# Reshaping a nanobody for the manganese transport regulator

The target is the manganese transport regulator: MTPNKEDYLKEIYKLGGSEELVSNKQISDTLKIAPASVTEMLGKLNREGLIKYEPYKGSRLTQEGLRVAFSLVRGHRLWEVFLTRHLGYSWSEAHEDAELLEHVTPARLTLRLDEFLNYPAYCPHGNEIPHTGGQVGSTSLQTLDNLSEGKTSHIRKVTEEKELLDYLQGLGIEIGNAVTVVSFGAYEGPLTLDLNGKRIQISYKAACQIYVD

The starting nanobody, numbered sequentially along its chain: QVQLVESGGGLVQAGGSLRLACIASGRNFINLAVAWFRQAPGKEREFVAAITGGRGNTYYGESVKGRFTISRDNAKNTVYLQMNRLKPEDTAVYFCAANNGGYLRSYSPSEFQFWGQGTQVTVSS

Predicted starting complex, target first:
């Protein structure tokens, strides 16, 4: 399996492709790859039995495709824990290097890494780490943009994208922070937040990618 | 598989200092996140301070920031809470708690799987 094929399976998984059909447009937009290239790769993955393509509806992971995607996400997030906890990586550095490491990590190494790290439930960005022994039940979380003014919530996870991760770390945002929305800017303008007693502003786009409860 | 034992509690005058210790049994201490909580009579458990595994990043509750310092000694499997400039409001049972993996998503007691028995700290005026 090539890293390019593995990246497709991982992204289909992250778009909900274990339970729902994922459109070619969603994949093209997320991976930033031309539609013709997406169509060609999905054909290869379908012939290899890793996805099931349904014309005019999209693609879903087969059981084998799900097994591959699950392993990639698990390895990626375990590496992020190791890199941040022990090697001092920033959020974005850990994400970037974990993207490379996931493609070359044997199953035995993943098992030993999990054990060494004490079976972490979440990565540094607050995302669940898949486990072979059971599914982690996920409560639906709201994003900051959907909160009422004056309500205090706690940051639980953020979307794993380099530019977002750098932006949030530059503002001093951490998982577990108490946050209160002070005001919303007009026309999807910036939000003013109270973060641990300090006022900051964040973009509306970033607020849509910060999950709280 | 992880057992936690607190020590160092006692009676102290306001403005004084105490140092609590939390000794962890079991393996892989370097990867544990350890926190102190406290509970005054009739109140819910309050987060005091936490230290993560590995590099040991530290976090503090607002009521103790600047007065308390959490640290770890991995060679002794021990986490310390140095409490300075103590106030009567700091009177509580102090509990050590551990999270066996990941990092702290919140300061809620529900995020911690292992708990010590607690040690009493009493600050007289």
């Amino acid at each position: 399996m090539t890293p390019n094929k593995e990246d497709y399976l991982k992204e289909i998984y992250k778009l909900g492709g274990s339970e729902e059909l994922v459109s070619n447009k969603q994949i093209s937009d997320t991976l930033k790859i031309a539609p013709a290239s997406v169509t060609e790769m999905l054909g290869k993955l379908n012939r290899e039995g890793l996805i099931k393509y349904e014309p005019y509806k999209g693609s879903r992971l087969t059981q084998e495709g799900l097994r591959v995607a699950f392993s990639l996400v698990r390895g990626h997030r375990l590496w992020e824990v190791f890199l941040t906890r022990h090697l001092g990586y920033s959020w974005s550095e850990a994400h970037e290097d974990a993207e490379l490491l996931e493609h070359v990590t044997p199953a035995r190494l993943t098992l030993r890494l999990d054990e060494f790290l004490n079976y972490p439930a979440y990565c540094p960005h607050g995302n669940e780490i898949p486990h072979t022994g059971g599914q982690v039940g996920s409560t639906s979380l709201q994003t900051l943009d959907n909160l009422s003014e004056g309500k205090t919530s706690h940051i639980r996870k953020v979307t794993e994208e380099k530019e977002l991760l750098d932006y949030l770390q530059g503002l001093g945002i951490e998982i577990g922070n108490a946050v209160t929305v002070v005001s919303f800017g007009a026309y999807e303008g910036p939000l003013t937040l109270d973060l641990n007693g300090k006022r900051i502003q964040i973009s509306y786009k970033a607020a849509c990618q910060i999950y709280v409860d | 598989q992880v057992q936690l034992v607190e020590s160092g509690g006692g009676l102290v005058q306001a403005g004084g200092s105490l140092r609590l210790a939390c000794i962890a049994s079991g393996r892989n201490f370097i990867n544990l996140a350890v926190a102190w909580f406290r509970q005054a009579p009739g109140k819910e458990r309050e987060f005091v301070a936490a230290i993560t595994g590995g590099r040991g990043n530290t976090y503090y509750g607002e009521s103790v920031k600047g007065r308390f310092t959490i640290s770890r000694d991995n060679a002794k499997n021990t986490v310390y809470l140095q409490m300075n400039r103590l106030k009567p409001e700091d009177t509580a049972v102090y509990f050590c708690a551990a999270n066996n993996g990941g990092y702290l998503r919140s300061y809620s007691p529900s995020e911690f799987q292992f708990w010590g028995q607690g040690t009493q700290v009493t600050v007289s005026s």

All structures and binding effects here are computed, not measured, and may be mistaken.

## CDR1 and the target's helices

Tyrosine in place of the binder's Asn31 and asparagine in place of Tyr59: keep or toss? Toss; predicted binding worsens sharply. Asn31, in CDR1, hydrogen-bonds to the target's Arg85, His86 and Phe116 backbone, while Tyr59, in CDR2, only grazes target Glu174. The variant has no reliable pose, but a bulky ring plausibly cannot reproduce the small amide's bonds.

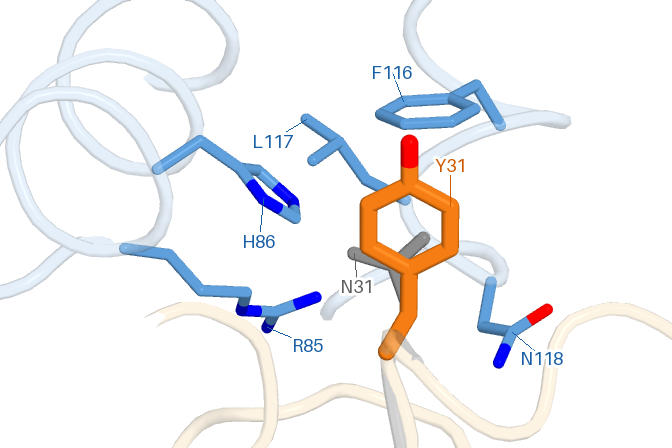
Tyrosine (orange) in place of Asn31 (gray), overlaid on the earlier pose beside target Arg85, His86 and Phe116 (blue). Dashes in these pictures mark polar contacts in a single prediction; the text goes by what most predictions agree on, which may be fewer bonds.

Do tryptophan in place of the binder's Asn31, asparagine in place of Arg55 and isoleucine in place of Leu104 weaken binding? Yes, severely, the prediction says, and no clear pose emerges. Arg55 in CDR2 ordinarily rests against target Arg85 and Gly88, and Leu104 in CDR3 brushes target Ile175. Losing Asn31's bonds is again a likely cause, though this step cannot separate the changes.

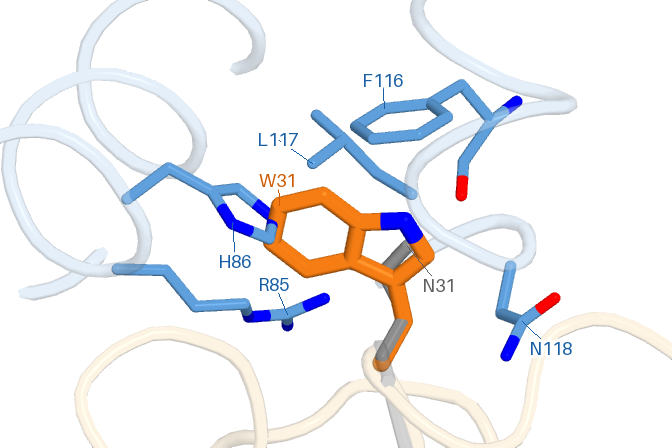
Tryptophan in place of Asn31, overlaid on the earlier pose near target Arg85, His86 and Phe116.

## CDR3 and the loop around target Tyr122

Would tyrosine in place of the binder's Arg105 disrupt binding? Yes, modelled binding is badly disrupted. The arginine hydrogen-bonds to target Tyr122 and lies against both it and target Arg156, despite the latter's matching positive charge. Tyrosine would remove that repulsion, yet in this setting it yields no dependable pose to explain the loss.

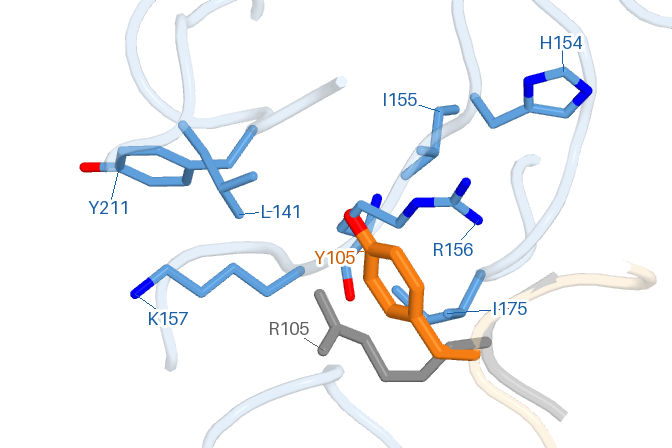
Tyrosine in place of Arg105, overlaid on the earlier pose near target Arg156 and Ile175.

How does arginine in place of the binder's Tyr103 compare with the best design so far? Its predicted affinity falls far short. Tyr103 sits against target Pro124 and Ile175 and hydrogen-bonds to the Pro124 backbone. The variant's placement is uncertain, but a flexible, charged chain probably suits this nonpolar patch less well than a ring.

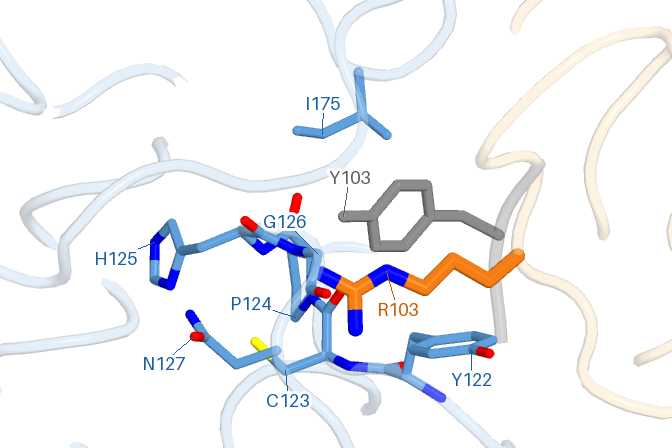
Arginine in place of Tyr103, overlaid on the earlier pose near target Pro124 and Ile175.

Serine in place of the binder's Gly54, isoleucine in place of Asn100 and proline in place of Tyr103: keep or toss? Toss; computed binding is much worse, with no settled pose. Gly54 skims target Arg85 and His86, and Asn100 leans on target Asn118 and bonds to it through its own backbone. Proline removes Tyr103's aromatic ring and constrains the loop, either of which could contribute.

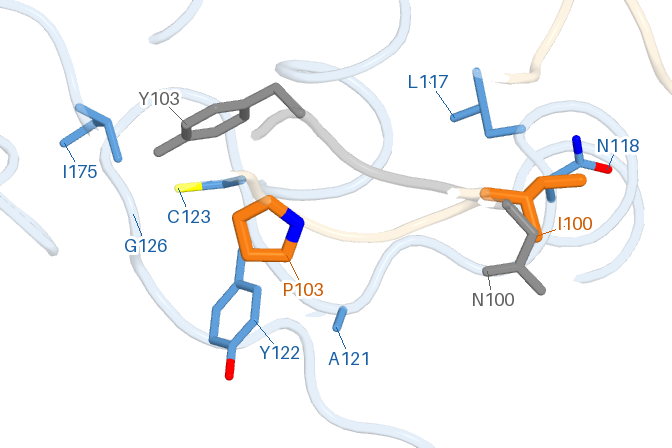
Proline in place of Tyr103 and isoleucine in place of Asn100, overlaid on the earlier pose near target Asn118 and Tyr122.

Do asparagine in place of the binder's Leu32, tryptophan in place of Gly101 and valine in place of Tyr103 weaken binding? Yes, predicted binding drops steeply. Leu32 and Gly101 make only glancing contacts, both with target Asn118 among them. With no trustworthy pose, we can only suspect that tryptophan crowds the site or valine covers too little of Tyr103's patch.

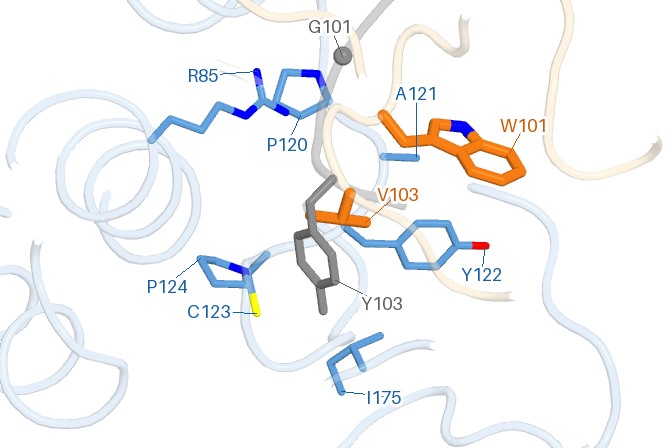
Tryptophan in place of Gly101 and valine in place of Tyr103, near target Arg85, Pro120 and Pro124.

## The loops surrounding target Arg85

Would alanine in place of the binder's Gly53, isoleucine in place of Arg55 and asparagine in place of Gly101 disrupt binding? No, they enhance predicted binding, and all three carry forward. Ala53 presses on target Arg85, which glycine hardly reached. Ile55 keeps the backbone bond to that arginine, rests on target His86 and removes a nearby positive charge. Asn101 adds hydrogen bonds to target Arg85 and the Ala121 backbone.

Together these gains seem to outweigh two losses: binder Arg27's salt bridge to target Glu115, and binder Asn100's backbone bond to target Asn118.

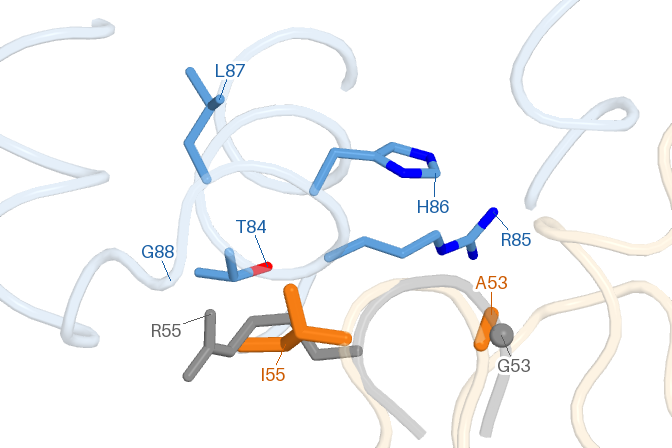
Isoleucine in place of Arg55 and alanine in place of Gly53, beside target Arg85 and His86.

How does a binder with glutamine in place of Leu32, leucine in place of Gly54 and glutamine in place of Asn101 measure up? It falls far below the best design so far in modelled affinity, and its pose is unresolved. Leu32 and Gly54 scarcely meet the target. Glutamine may be too long to repeat Asn101's bond to target Ala121, or leucine may not fit where glycine does.

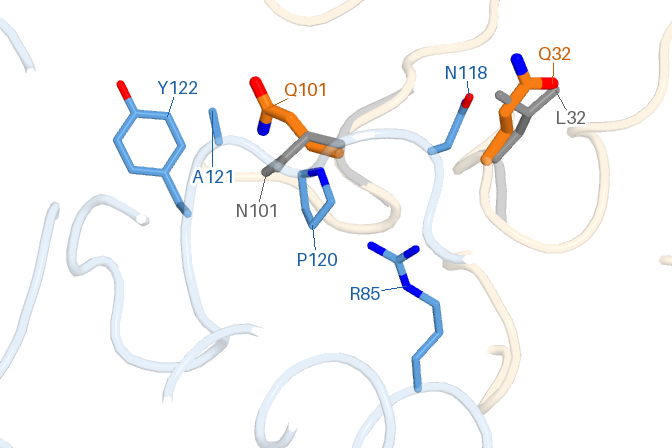
Glutamine in place of both Asn101 and Leu32, overlaid on the earlier pose near target Arg85, Asn118 and Ala121.

Tryptophan in place of the binder's Asn28, leucine in place of Ala53 and serine in place of Gly54: keep or toss? Toss; binding is expected to worsen greatly. Asn28 hydrogen-bonds to the backbone of target Glu115 and Phe116, and Ala53 fits against target Arg85. Every replacement adds bulk, so crowding is plausible, although no firm pose confirms it.

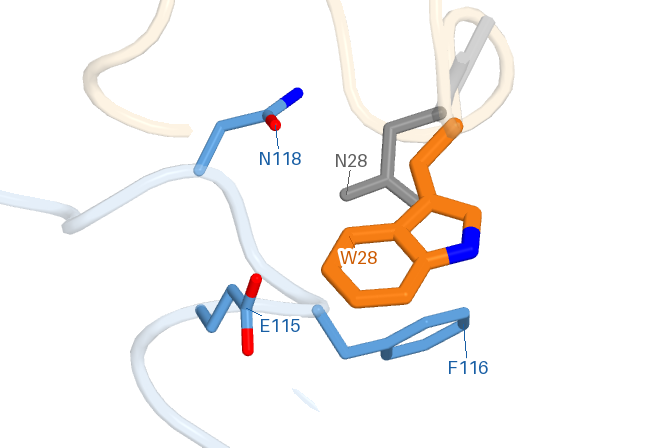
Tryptophan in place of Asn28, near target Glu115, Phe116 and Asn118.

Do arginine in place of the binder's Asn31 and phenylalanine in place of Tyr59 weaken binding? Yes, the computed loss is large, leaving no credible pose. Tyr59 gives up its hydroxyl near target Glu174. Arginine can donate hydrogen bonds, but it is probably too long for Asn31's network, and it brings positive charge toward target Arg85.

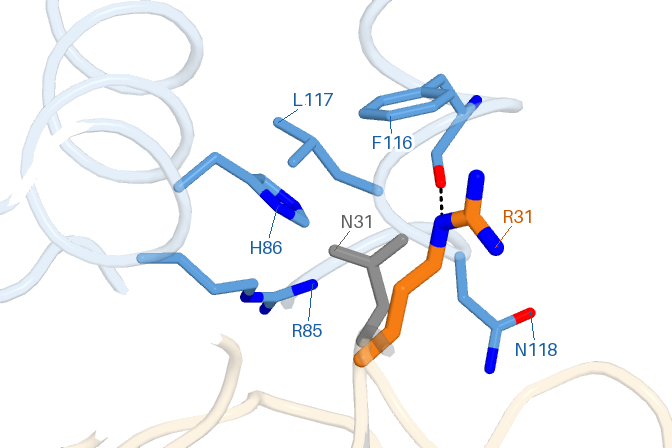
Arginine in place of Asn31, near target Arg85, His86 and Phe116.

## CDR2, CDR3 and the edge near target Glu174

Would arginine in place of the binder's Asn57 and tyrosine in place of Arg105 disrupt binding? No, predicted binding improves, and both changes stay. Asn57 has no lasting contact, whereas Arg57 forms a salt bridge with target Glu174. Tyr105 settles on target Ile175, giving up arginine's bonds to target Tyr122 and Arg156 but also the charge repulsion. Binder Tyr103 gains a bond to the target's Ile175 backbone.

The same tyrosine fared badly alone in the starting design, so its effect apparently depends on Arg57, the changes kept earlier, or both.

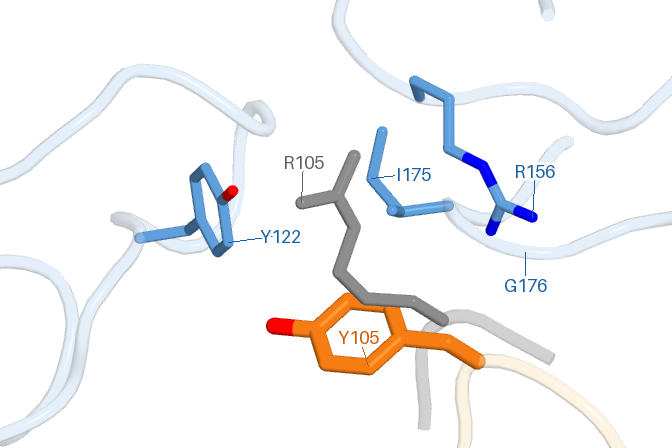
Tyrosine in place of Arg105, with target Tyr122, Arg156 and Ile175.

How does tyrosine in place of the binder's Phe112 compare with the best design so far? It comes out ahead in predicted affinity and is kept. Neither ring at this CDR3 position steadily touches the target, so direct contacts do not explain the gain.

The pose shifts: binder Asn100 and Gly102 gain bonds to the backbone of target Asn118 and Tyr122 respectively, and binder Tyr105 meets target Glu174. Meanwhile, binder Arg57 and Tyr59 lose their links to that glutamate, and Tyr103 loses its new bond.

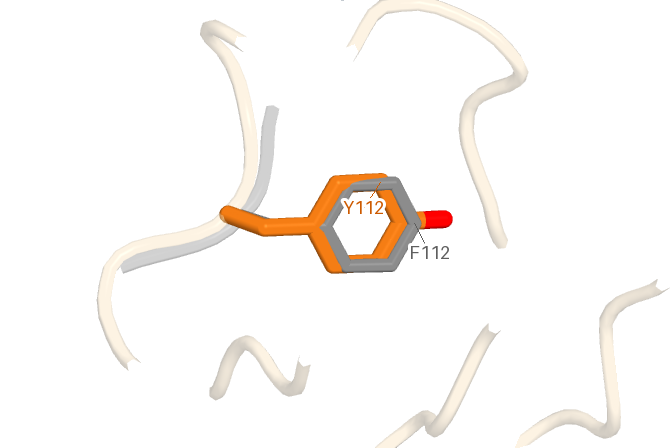
Tyrosine in place of Phe112, with the old binder overlaid on the new pose and no target residue near enough to draw.

Glycine in place of the binder's Ala53, valine in place of Ile55 and alanine in place of Gly102: keep or toss? Toss; modelled binding worsens markedly. The binder shifts, and all three positions lose their hold, including packing on target Arg85 and His86 and backbone bonds to target Arg85 and Tyr122. Binder Asn31 also trades away its bonds to target His86 and Phe116. Each change is just one carbon, which suggests a closely fitted surface.

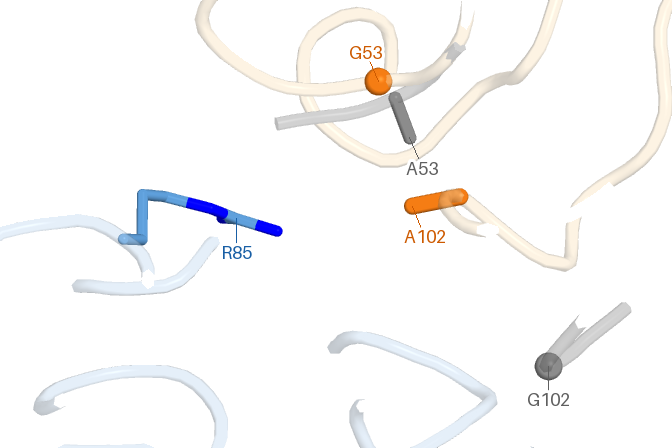
Alanine in place of Gly102 and glycine in place of Ala53, with target Arg85 and the old binder overlaid on the new pose.

Do aspartate in place of the binder's Ala33, phenylalanine in place of Leu104 and alanine in place of Ser106 weaken binding? No, they strengthen it in the prediction, and all are retained. Position 33 in CDR1 has no steady contact either way, and position 104 swaps a faint touch on target Thr84 for faint touches on Glu174 and Ile175. Ala106 even drops serine's bonds to target Gly176 and Asn177.

The benefit may be indirect: binder Ile30 moves from target His86 to Phe116, binder Ile55 reaches target Gly88, and binder Asn100 bonds to target Arg85.

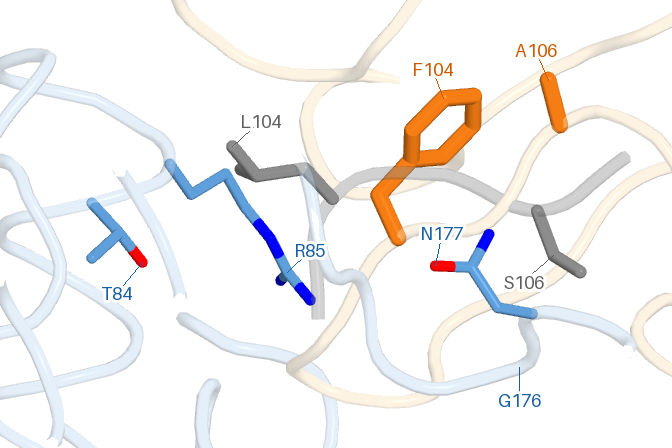
Alanine in place of Ser106 and phenylalanine in place of Leu104, with target Thr84, Gly176 and Asn177.

## The aromatic rings of CDR3

Would proline in place of the binder's Asn101, tryptophan in place of Phe104 and arginine in place of Tyr105 disrupt binding? Yes, predicted binding suffers heavily. In a shifted pose, Pro101 touches target Arg85 but lacks Asn101's backbone bond to target Tyr122. Arg105 finds no stable partner, whereas tyrosine covers target Glu174, Gly176 and Asn177 and bonds to Asn196. Trp104's new packing on target Arg156 and Asp213 apparently cannot compensate.

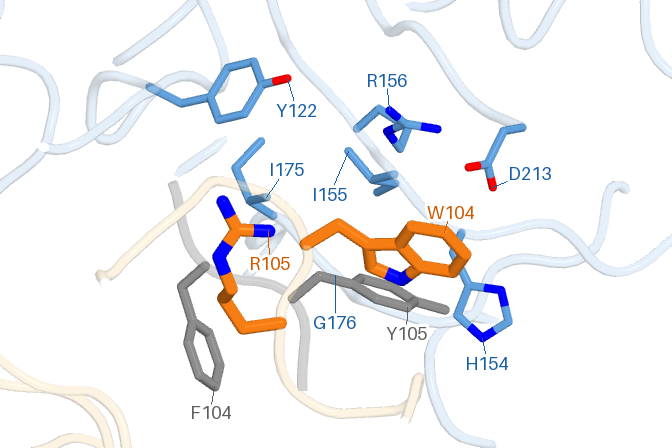
Arginine in place of Tyr105 and tryptophan in place of Phe104, near target Arg156 and Asp213, with the old binder overlaid on the new pose.

How does a binder with aspartate in place of Asn31, threonine in place of Ile55 and phenylalanine in place of Tyr103 compare? Its computed affinity trails the best design so far by a wide margin, with no convincing pose. The shapes are similar, but aspartate cannot donate Asn31's bond to the target's Phe116 backbone, threonine offers target His86 less nonpolar surface, and phenylalanine lacks Tyr103's hydroxyl. Any of these could matter.

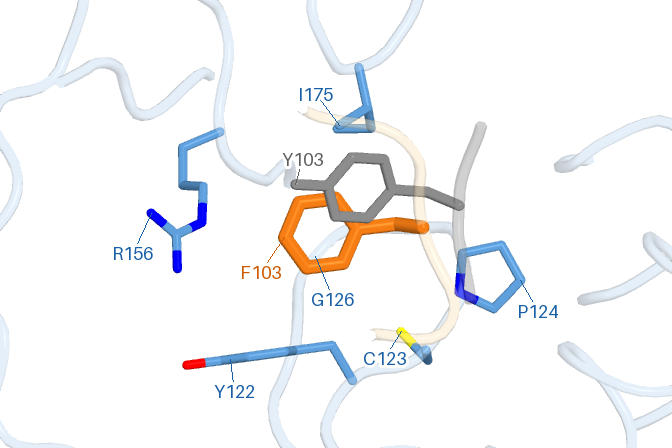
Phenylalanine in place of Tyr103, near target Tyr122, Pro124 and Ile175.

Threonine in place of the binder's Ala53 and tryptophan in place of Tyr103: keep or toss? Toss; predicted binding is far weaker. Thr53 still meets target Arg85. Trp103 retains contact with target Tyr122 and Ile175 but exchanges Pro124 for Gly126, and binder Tyr105 leaves target Glu174. These modest differences do not fully explain so large a drop.

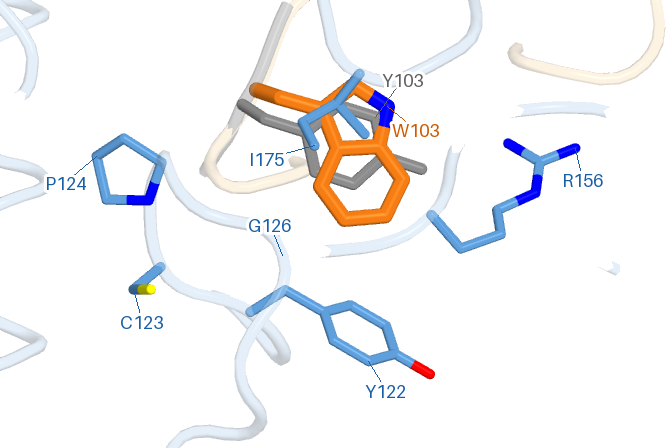
Tryptophan in place of Tyr103, near target Tyr122, Pro124, Gly126 and Ile175.

## What this target wants from a binder

The best design overall carries Asp33, Ala53, Ile55, Arg57, Asn101, Phe104, Tyr105, Ala106 and Tyr112. It is predicted to bind far better than the start, with a confidently modelled interface.

Its sequence: QVQLVESGGGLVQAGGSLRLACIASGRNFINLDVAWFRQAPGKEREFVAAITAGIGRTYYGESVKGRFTISRDNAKNTVYLQMNRLKPEDTAVYFCAANNNGYFYAYSPSEYQFWGQGTQVTVSS

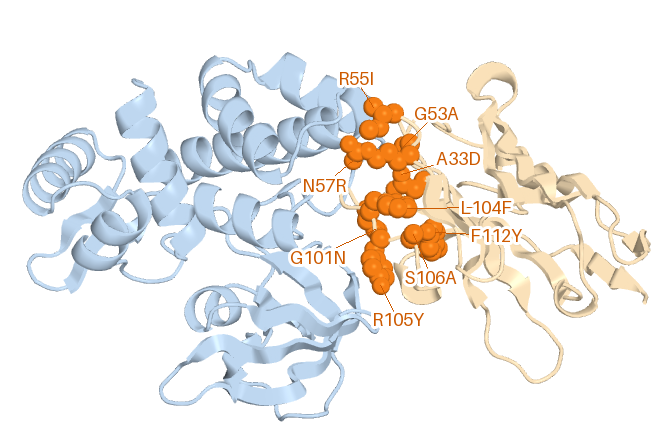
The final complex, with the target pale blue, the binder pale orange and side chains that differ from the start as orange spheres.

At the target's helices, the predictions favor a close fit around Arg85, His86 and Phe116. The binder's small amides, Asn28, Asn31 and Asn100, supply hydrogen bonds, while nonpolar Ile30, Ala53 and Ile55 supply packing.

Along the target's loops, they favor a backbone bond from binder Asn101 to target Tyr122, plus two binder tyrosines. Tyr103 lies on target Tyr122, Pro124 and Ile175, and Tyr105, favored only alongside other changes, lies by target Glu174 and Asn196. Target Arg156 ends up paired with an opposite charge, binder Glu111.

The predictions argue against arginine at binder position 103. They also disfavor other replacements there, bulk or charge at 31, anything larger than alanine at 53, and replacing Gly54, though those changes only appear in combinations. Finally, as binder Tyr112 shows, a position with no steady target contact can still improve predicted binding.